The starting design was an antibody Fv directed at a winged helix-turn-helix domain-containing protein. All structures and binding effects here were a model's predictions, presumably reasonable guesses but never measured.

Target sequence: MKPEEYFGVNAGKVWKVLKDAGRPLTAREIARTAGLKITDVYGALGWLGREGKIEIVEEGKRRLYRLLE

Starting design: VH: EVQLVESGGGLVQPGGSLRLSCAASGFTIGDLSMNWVRQAPGKGLEWVGEITSKPYKYTTHYAESVKGRFTISRDDSKNSLYLQMNSLKTEDTAVYYCARLDNDGRLVTKEPVDVPPWGQGTTVTVSS VL: DIVMTQTPLSLSVTPGQPASISCKSSQSLTDPADNVYLNWVLQKPGQSPQRLIYEASDRESGVPDRFSGSGSGTDFTLKISRVEAEDVGVYYCMQDLTDYTFGQGTKLEIK

The predicted pose of the binder on its target:
Amino acid sequence: MKPEEYFGVNAGKVWKVLKDAGRPLTAREIARTAGLKITDVYGALGWLGREGKIEIVEEGKRRLYRLLE
Amino acid sequence: EVQLVESGGGLVQPGGSLRLSCAASGFTIGDLSMNWVRQAPGKGLEWVGEITSKPYKYTTHYAESVKGRFTISRDDSKNSLYLQMNSLKTEDTAVYYCARLDNDGRLVTKEPVDVPPWGQGTTVTVSS
Amino acid sequence: DIVMTQTPLSLSVTPGQPASISCKSSQSLTDPADNVYLNWVLQKPGQSPQRLIYEASDRESGVPDRFSGSGSGTDFTLKISRVEAEDVGVYYCMQDLTDYTFGQGTKLEIK
């Protein structure tokens, strides 16, 4: 499997989950909704982050992720 | 008062079927992922399965020991959770609890989502 | 298929003394952003289980502050600073990283 087929497809799944949620989500919530392992979610978040499409929301000890406008 | 009440347990022969119910009152389960957990006599807790809420597309997840034999469903309009158990085995003998196990709603809202107490459970005995 | 192993399996404590329970997982429960997917559950005698701790160290509402959780990676600890009679029961660790898995339980008794 080519890297872009693996990471890019996962990034698309995570993008759609975040878009449909309309609110910040944790990586676990993303993983459960997208049907991905949490480690694959972080790979996808890295991809989206490199594209400048997401931001990290910090609340206490927690990190959440949402799409940038 | 916030509570979960399990029902539908009983005595059944191996190979038989039972359907368990869990009724929520004092709170709404519609936004919560819900779980079944069991405890065999004198043993520890064992996770059985989960059904997610509508925002998470109602996906189901099962312990390997019950996969293919048990089916979790929910009816949010009745504020209820169900466990259909087929091809029952003696090792399925346990008290069955319904419960919320995750933190997902707590982590994404500014206000914590209440965690309901576990119910008293319903007893399933699979015996010849 | 994450395995959770608790030690000790039984613990007898004089009232007012501290208690400590260890939980080890077969895989790291700490993700790349340092979130920790470990919970502690108590089942008192004749009662249904109740969660005490989530995210390794956060107490549920109404849980006394004599209960504290710590740890990361594969090693976790639940401490009770001063054991009281009402603390008797079986303590379970539970992972919620990939589905859910309980440890075997640790029975806490008063001697």
């Amino acid at each position: 499997m080519k890297p872009e087929e693996y990471f890019g497809v996962n990034a698309g799944k995570v993008w759609k989950v975040l878009k449909d949620a309309g609110r910040p989500l944790t990586a676990r919530e993303i993983a459960r909704t997208a049907g991905l392992k949490i480690t694959d979610v972080y790979g996808a978040l890295g991809w989206l982050g490199r594209e400048g499409k997401i931001e990290i929301v910090e609340e206490g000890k927690r990190r959440l992720y949402r799409l940038l406008e | 008062e916030v509570q979960l009440v399990e029902s539908g347990g009983g005595l059944v022969q191996p190979g038989g079927s039972l359907r368990l119910s869990c009724a929520a009152s004092g709170f709404t389960i519609g936004d919560l992922s819900m779980n079944w957990v069991r405890q065999a006599p004198g043993k520890g807790l064992e996770w059985v399965g989960e059904i997610t809420s509508k925002p998470y597309k109602y996906t189901t997840h099962y312990a390997e020991s019950v996969k293919g034999r048990f089916t979790i469903s929910r009816d949010d309009s009745k504020n209820s959770l169900y466990l259909q158990m087929n091809s029952l085995k003696t090792e399925d003998t346990a008290v069955y609890y319904c419960a919320r196990l995750d933190n997902d709603g707590r982590l994404v809202t500014k206000e914590p989502v209440d965690v309901p107490p576990w119910g008293q459970g319903t007893t399933v005995t699979v015996s010849s | 298929d994450i395995v959770m192993t608790q030690t000790p399996l039984s613990l007898s404590v004089t009232p007012g003394q501290p208690a400590s329970i260890s939980c080890k997982s077969s895989q790291s429960l700490t993700d790349p952003a340092d979130n920790v997917y470990l919970n502690w559950v108590l089942q008192k005698p004749g009662q249904s289980p109740q969660r005490l701790i989530y995210e390794a160290s956060d107490r549920e509402s109404g849980v006394p502050d004599r209960f504290s959780g710590s740890g990361s990676g594969t090693d976790f600890t639940l401490k009770i600073s001063r054991v009281e009679a009402e603390d008797v029961g079986v303590y379970y660790c539970m992972q919620d990283l990939t589905d859910y898995t309980f440890g075997q339980g640790t029975k806490l008794e008063i001697k």

Binder residues are marked HC (heavy chain) or LC (light chain) and numbered sequentially along each chain; unmarked residues belong to the target.

The Fv sat across a helical face of the target and the neighbouring strands. HC E50 formed a salt bridge with R32, and HC D104 paired with both R28 and R32. HC Y56 lay against E29 and T33, while HC L107 reached T26 and R62. The light chain covered Y42 with CDR-L1, met K61 and R62 with CDR-L2, and contacted R28 and I38 through CDR-L1 and CDR-L3.

## Mutant 1: HC S33→M

The HC S33→M mutant was expected to bind less avidly than the starting design, which stayed the incumbent. This CDR-H1 serine had only grazed R32. Methionine gave no reliable pose, so the cause was unclear, though the longer side chain may have lacked room.

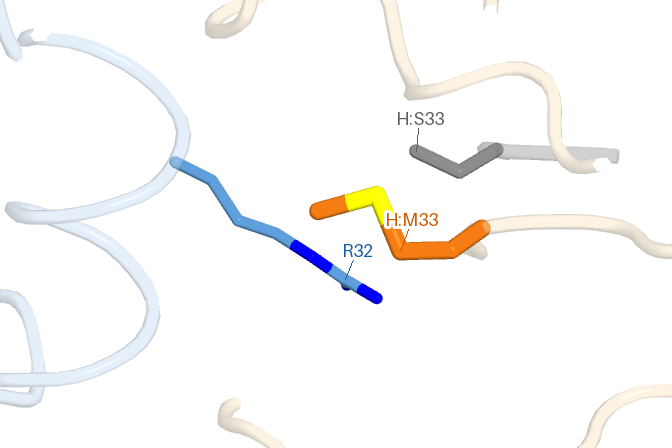
HC S33→M beside target R32, with the old side chain gray, the new one orange and target residues blue. Each close-up shows one of several predicted models, with close polar atoms joined by dashes; the text counts only contacts that most of the models share.

## Mutant 2: HC D104→Y

In the HC D104→Y variant, predicted binding was weaker than in the incumbent. The CDR-H3 aspartate had bridged R28 and R32, despite lying near the like-charged E29. Tyrosine removed the charge and added bulk, but without a dependable pose neither could be singled out. The change was dropped.

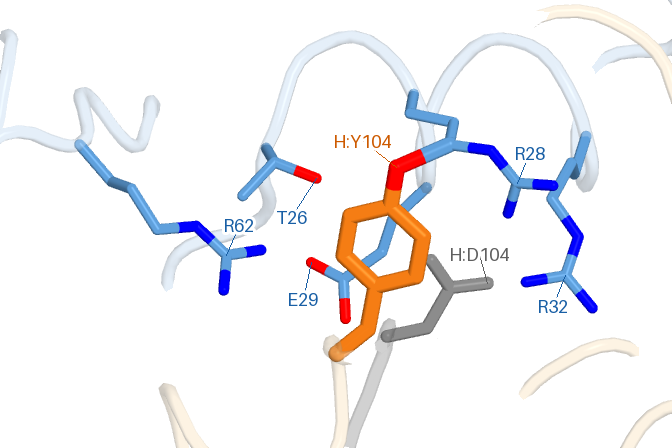
HC D104→Y among target T26, R28, E29, R32 and R62.

## Mutant 3: LC Y37→E

LC Y37→E was flagged for a large predicted affinity loss. The CDR-L1 tyrosine had rested against R28 and I38, and the mutant could not be placed with confidence. Glutamate could in principle pair with arginine, but it probably made a poor substitute for a broad ring beside nonpolar I38. Tyrosine stayed.

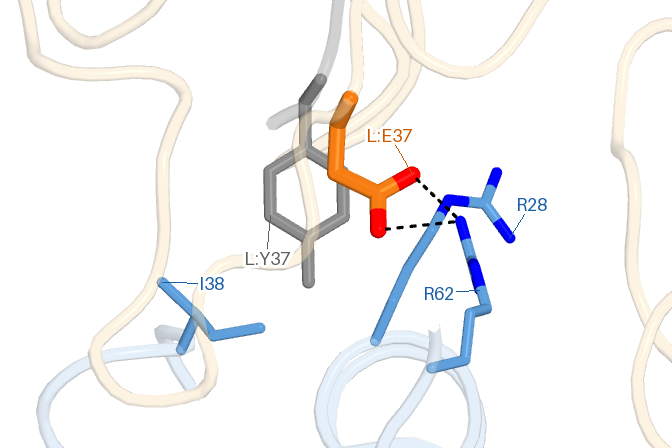
LC Y37→E with target R28, I38 and R62.

## Mutant 4: HC E50→W, LC S57→F

Modelled engagement of the target waned sharply with HC E50→W and LC S57→F, and both were discarded. HC E50 had formed a salt bridge with R32, and LC S57 a hydrogen bond with K61. Neither aromatic replacement could reproduce its predecessor's bond, and no trustworthy pose emerged. This mutant alone could not apportion the loss.

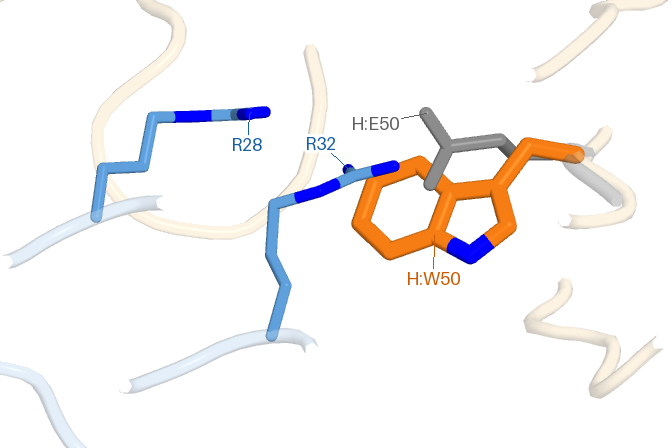
HC E50→W near target R28 and R32, with the variant laid onto the earlier design's pose.

## Mutant 5: LC S57→Y

Variant LC S57→Y behaved in the prediction much like the incumbent and was not kept. The hydrogen bond to K61 disappeared and tyrosine found no lasting contact, while HC Y56 gained packing against L25. The serine's bond thus seemed dispensable. Tolerance of a ring here also cast suspicion on HC E50→W in the previous mutant, without proving it responsible.

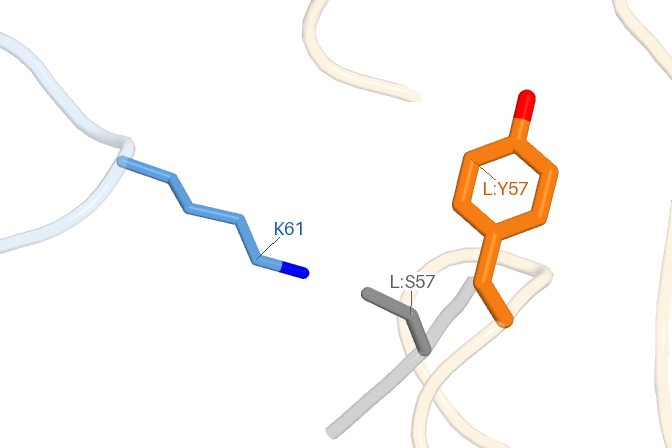
LC S57→Y beside target K61.

## Mutant 6: LC A33→Q, LC N35→D

By the model's account, LC A33→Q with LC N35→D likely diminished binding. Both original residues had met Y42, alanine by packing and asparagine by a hydrogen bond. The mutant's placement was uncertain; added bulk, new charge or both may have disturbed the fit of CDR-L1 around that ring. Neither change was retained.

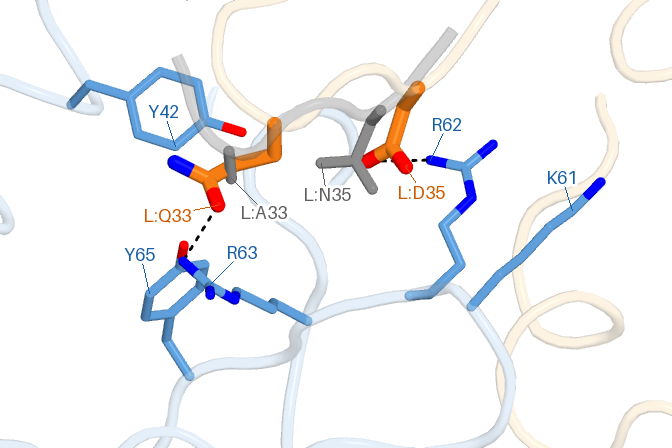
LC A33→Q and LC N35→D with target Y42, K61, R62, R63 and Y65.

## Mutant 7: HC T52→L, LC L97→Y

The mutant carrying HC T52→L and LC L97→Y was expected to bind more avidly and became the incumbent. HC T52 had scarcely reached R32, whereas leucine packed against it, plausibly using the arginine's hydrocarbon stem. LC Y97 kept the contact with I38 through a broader side chain, and HC Y56 gained contact with L25. Fuller packing was a reasonable explanation, though neither change was tested alone.

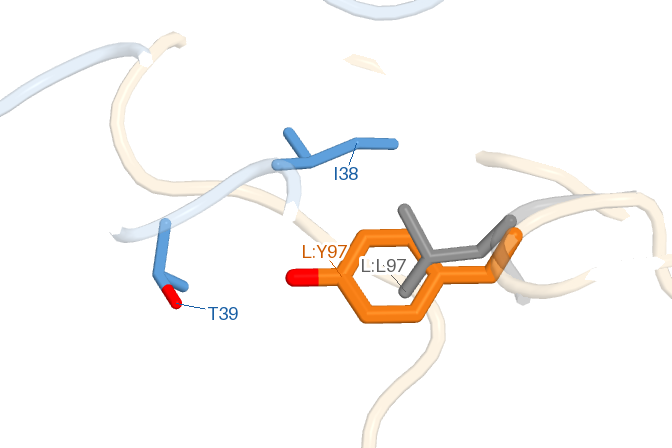
LC L97→Y beside target I38 and T39.

## Mutant 8: LC D96→Q

In the LC D96→Q variant, computed binding was about as strong as in the incumbent. This CDR-L3 position hydrogen-bonded to R28 through its backbone, which probably explained why the side chain could be exchanged. Glutamine added packing against R28, HC D102 gained a salt bridge to R28, and the HC G105 backbone bonded to E29. These additions brought no clear benefit, and the change was set aside.

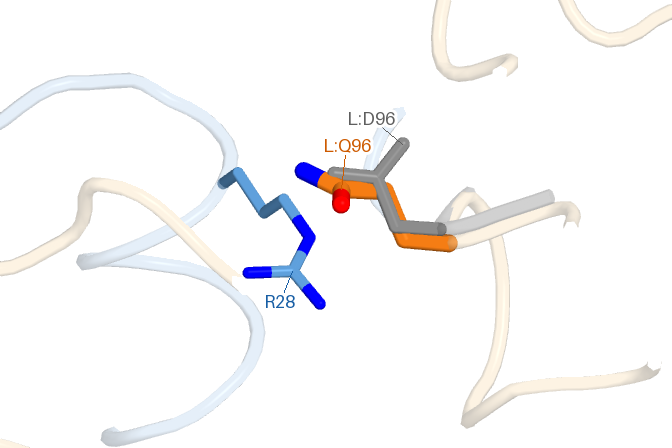
LC D96→Q beside target R28.

## Mutant 9: HC D104→F

HC D104→F was flagged as a possible no-op for predicted affinity and was not adopted. Phenylalanine kept the packing against E29 and removed the like-charge pairing, but gave up the salt bridges to R28 and R32. HC D102 took up a bridge to R28, while HC Y56 lost its hydrogen bond to E29. Gains and losses may have cancelled. The contacts did not explain why tyrosine had fared worse here in the starting design.

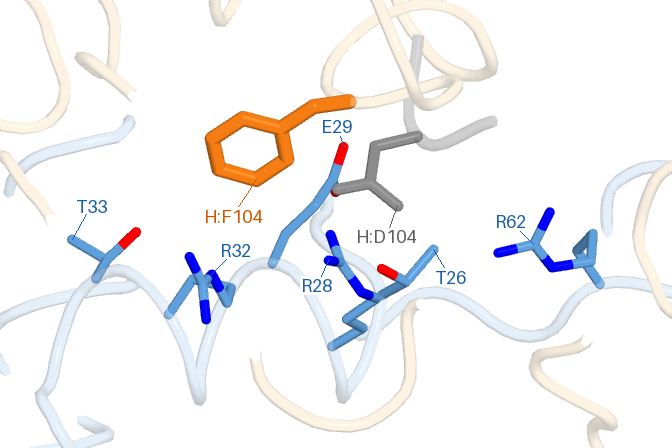
HC D104→F among target T26, R28, E29, R32, T33 and R62.

## Mutant 10: HC L107→Y

Predicted engagement by the HC L107→Y variant intensified greatly, making it the incumbent. Leucine had rested against R62 alone, while tyrosine spanned E59 and R62 on the target's strands. A flat ring with a polar tip can suit such long, charged side chains. HC D104 also gained a hydrogen bond to T26 and packing against T26 and R28, suggesting a better seated CDR-H3, although HC Y56 lost a hydrogen bond to R23.

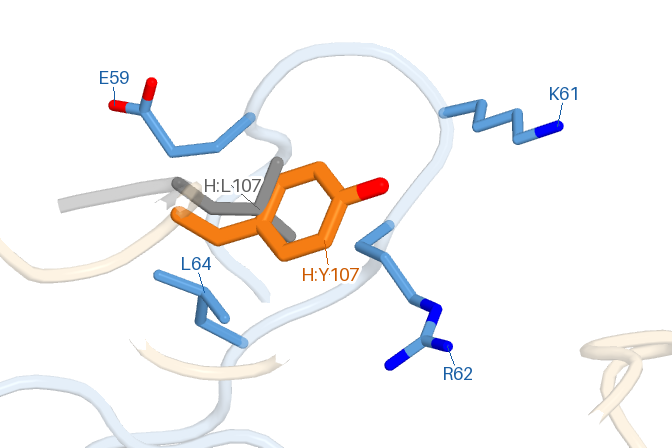
HC L107→Y with target E59, K61, R62 and L64.

## Mutant 11: HC Y107→D

Variant HC Y107→D behaved as a compromised binder in the model and was dropped. Aspartate held no stable target contact, perhaps being too short to cover R62 or repelled by E59. The pose shifted: HC S33, HC D102 and HC D104 gained polar contacts with R32, but HC D104 left T26 and HC H61 lost its bond to the R32 backbone.

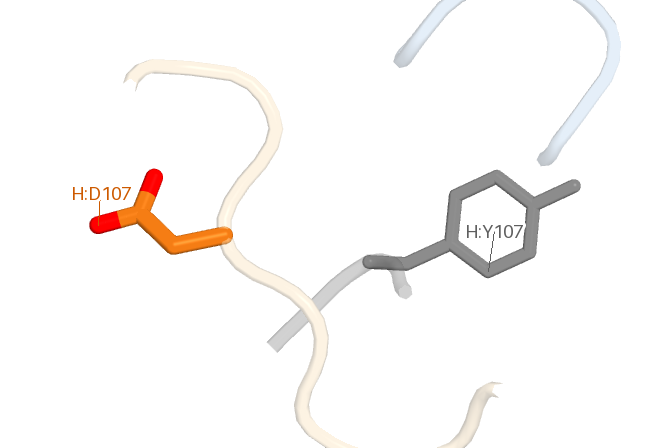
HC Y107→D, with the old binder laid onto the new pose and no target residue near enough to draw.

## Mutant 12: HC P55→G, HC Y107→L

According to the model, HC P55→G with HC Y107→L likely diminished binding severely, so the incumbent stood. HC P55 had only skimmed D20, A21 and R23, and glycine still skimmed the first two. Leucine touched E59 but not R62. HC D104 lost its T26 hydrogen bond and R28 packing, and LC N35 lost a hydrogen bond to R62. Undoing the change from mutant 10 could account for a large loss, leaving any cost of a more flexible CDR-H2 unresolved.

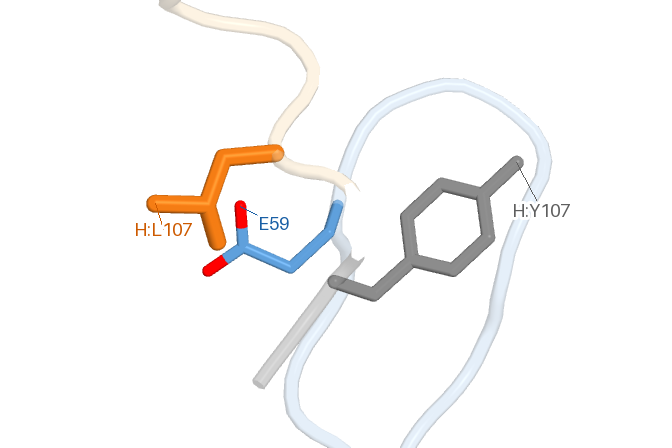
HC Y107→L beside target E59, with the old binder laid onto the new pose.

## Mutant 13: HC Y56→L

The HC Y56→L mutant was predicted to bind more avidly and replaced the incumbent. Leucine contacted L25, E29 and T33, just as tyrosine had. The differences lay elsewhere: HC P55 settled against A21, the LC T98 backbone bonded to R28 and R32, and the HC D104 charge no longer crowded that of E29. The smaller side chain may have let the whole Fv sit more snugly.

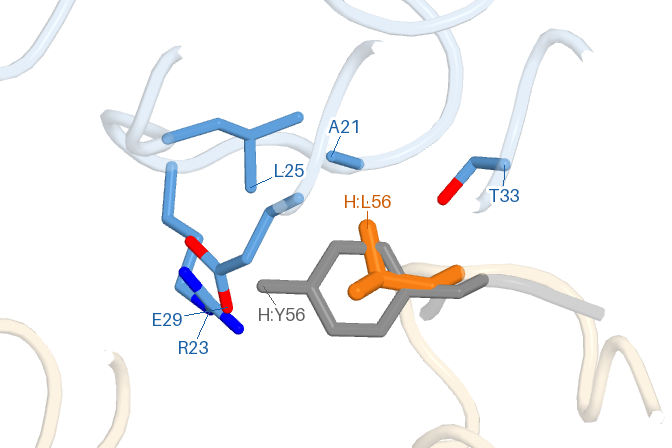
HC Y56→L among target A21, R23, L25, E29 and T33.

## Mutant 14: HC Y107→L

In the HC Y107→L variant, modelled binding was about as strong as in the incumbent, which kept its tyrosine. Packing moved from E59 and R62 to R62 and L64, the LC T98 backbone bonds vanished, and HC D104 again approached the charge of E29. Tyrosine's earlier advantage apparently depended on context and faded with HC L56 present. The contacts offered no clear reason.

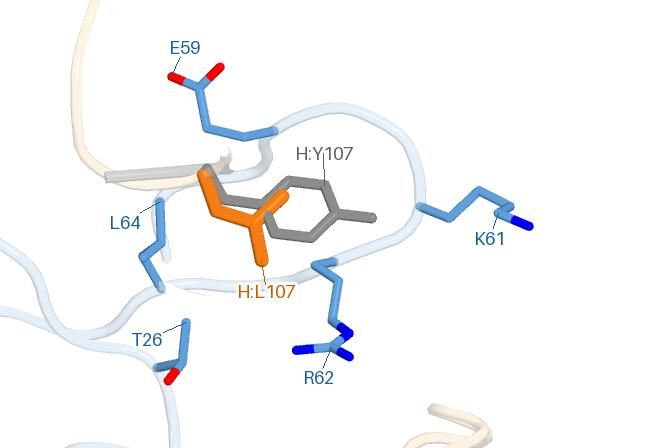
HC Y107→L with target T26, E59, K61, R62 and L64.

## Mutant 15: LC D99→S

LC D99→S was flagged as making little difference to predicted affinity and was not carried forward. The CDR-L3 aspartate had formed a salt bridge with R32, whereas serine merely brushed R28 and R32. The LC T98 backbone bonds also disappeared. With heavy-chain partners still around R32, this bridge may have been redundant.

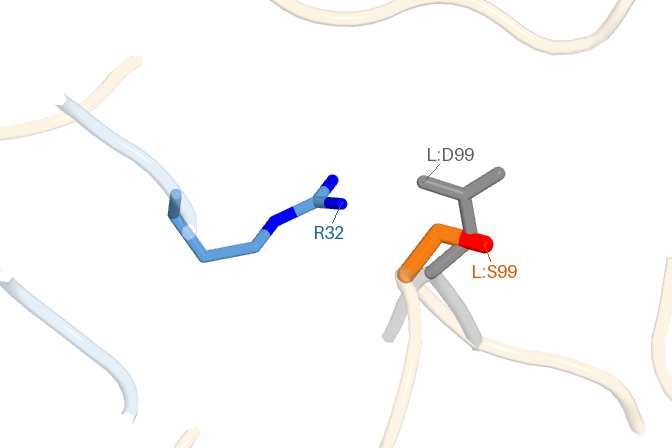
LC D99→S beside target R32.

## Mutant 16: HC L52→W, HC D104→Y

Computed engagement waned steeply with HC L52→W and HC D104→Y, and both were rejected. Tryptophan kept the contact with R32 and added E29. Tyrosine met R23 and L64, abandoning the aspartate's salt bridges to R28 and R62 and its hydrogen bond to T26. HC P55 left A21, and HC L56 traded T33 for R23. Two bulky rings may have displaced the heavy-chain loops, but their effects could not be separated.

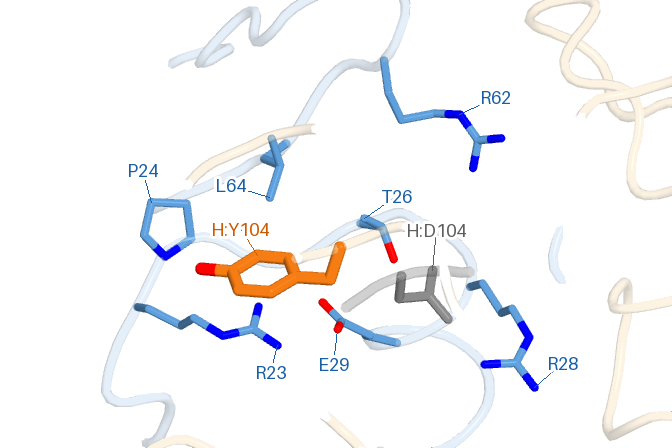
HC D104→Y among target R23, P24, T26, R28, E29, R62 and L64.

## Final design and target preferences

The best design overall was mutant 13, carrying HC T52→L, HC Y56→L, HC L107→Y and LC L97→Y. It was predicted to bind far better than the start, with a confidently modelled interface.

Final design: VH: EVQLVESGGGLVQPGGSLRLSCAASGFTIGDLSMNWVRQAPGKGLEWVGEILSKPLKYTTHYAESVKGRFTISRDDSKNSLYLQMNSLKTEDTAVYYCARLDNDGRYVTKEPVDVPPWGQGTTVTVSS VL: DIVMTQTPLSLSVTPGQPASISCKSSQSLTDPADNVYLNWVLQKPGQSPQRLIYEASDRESGVPDRFSGSGSGTDFTLKISRVEAEDVGVYYCMQDYTDYTFGQGTKLEIK

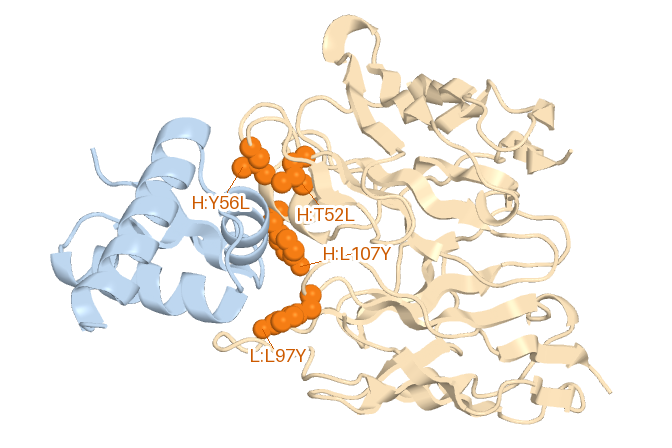
The final complex, with the target pale blue, the binder pale orange and side chains that differ from the start as orange spheres.

The predictions favored acidic and polar partners for the target's arginines, surrounded by well-fitted packing. HC E50 and HC H61 held R32, while HC D104 linked T26, R28 and R62. Leucine at HC 56 suited the L25, E29 and T33 patch better than tyrosine. Leucine at HC 52 against R32 and tyrosine at LC 97 against I38 were favored as a pair. HC 107 called for a sizeable side chain against R62, with tyrosine the safer choice and leucine comparable once HC L56 was present. On the light chain, the predictions favored keeping LC Y37 over R28 and I38, and LC A33 and LC N35 beside Y42.

They disfavored acids at the packing positions LC 37 and HC 107 despite the nearby arginines, as well as methionine at HC 33 and tyrosine at HC 104, although phenylalanine was tolerated there in one background. Tryptophan at HC 50 or HC 52 remained suspect, each having appeared only in a double mutant. LC 57, LC 96 and LC 99 each accepted a substitution, so not every modelled hydrogen bond or salt bridge needed preserving.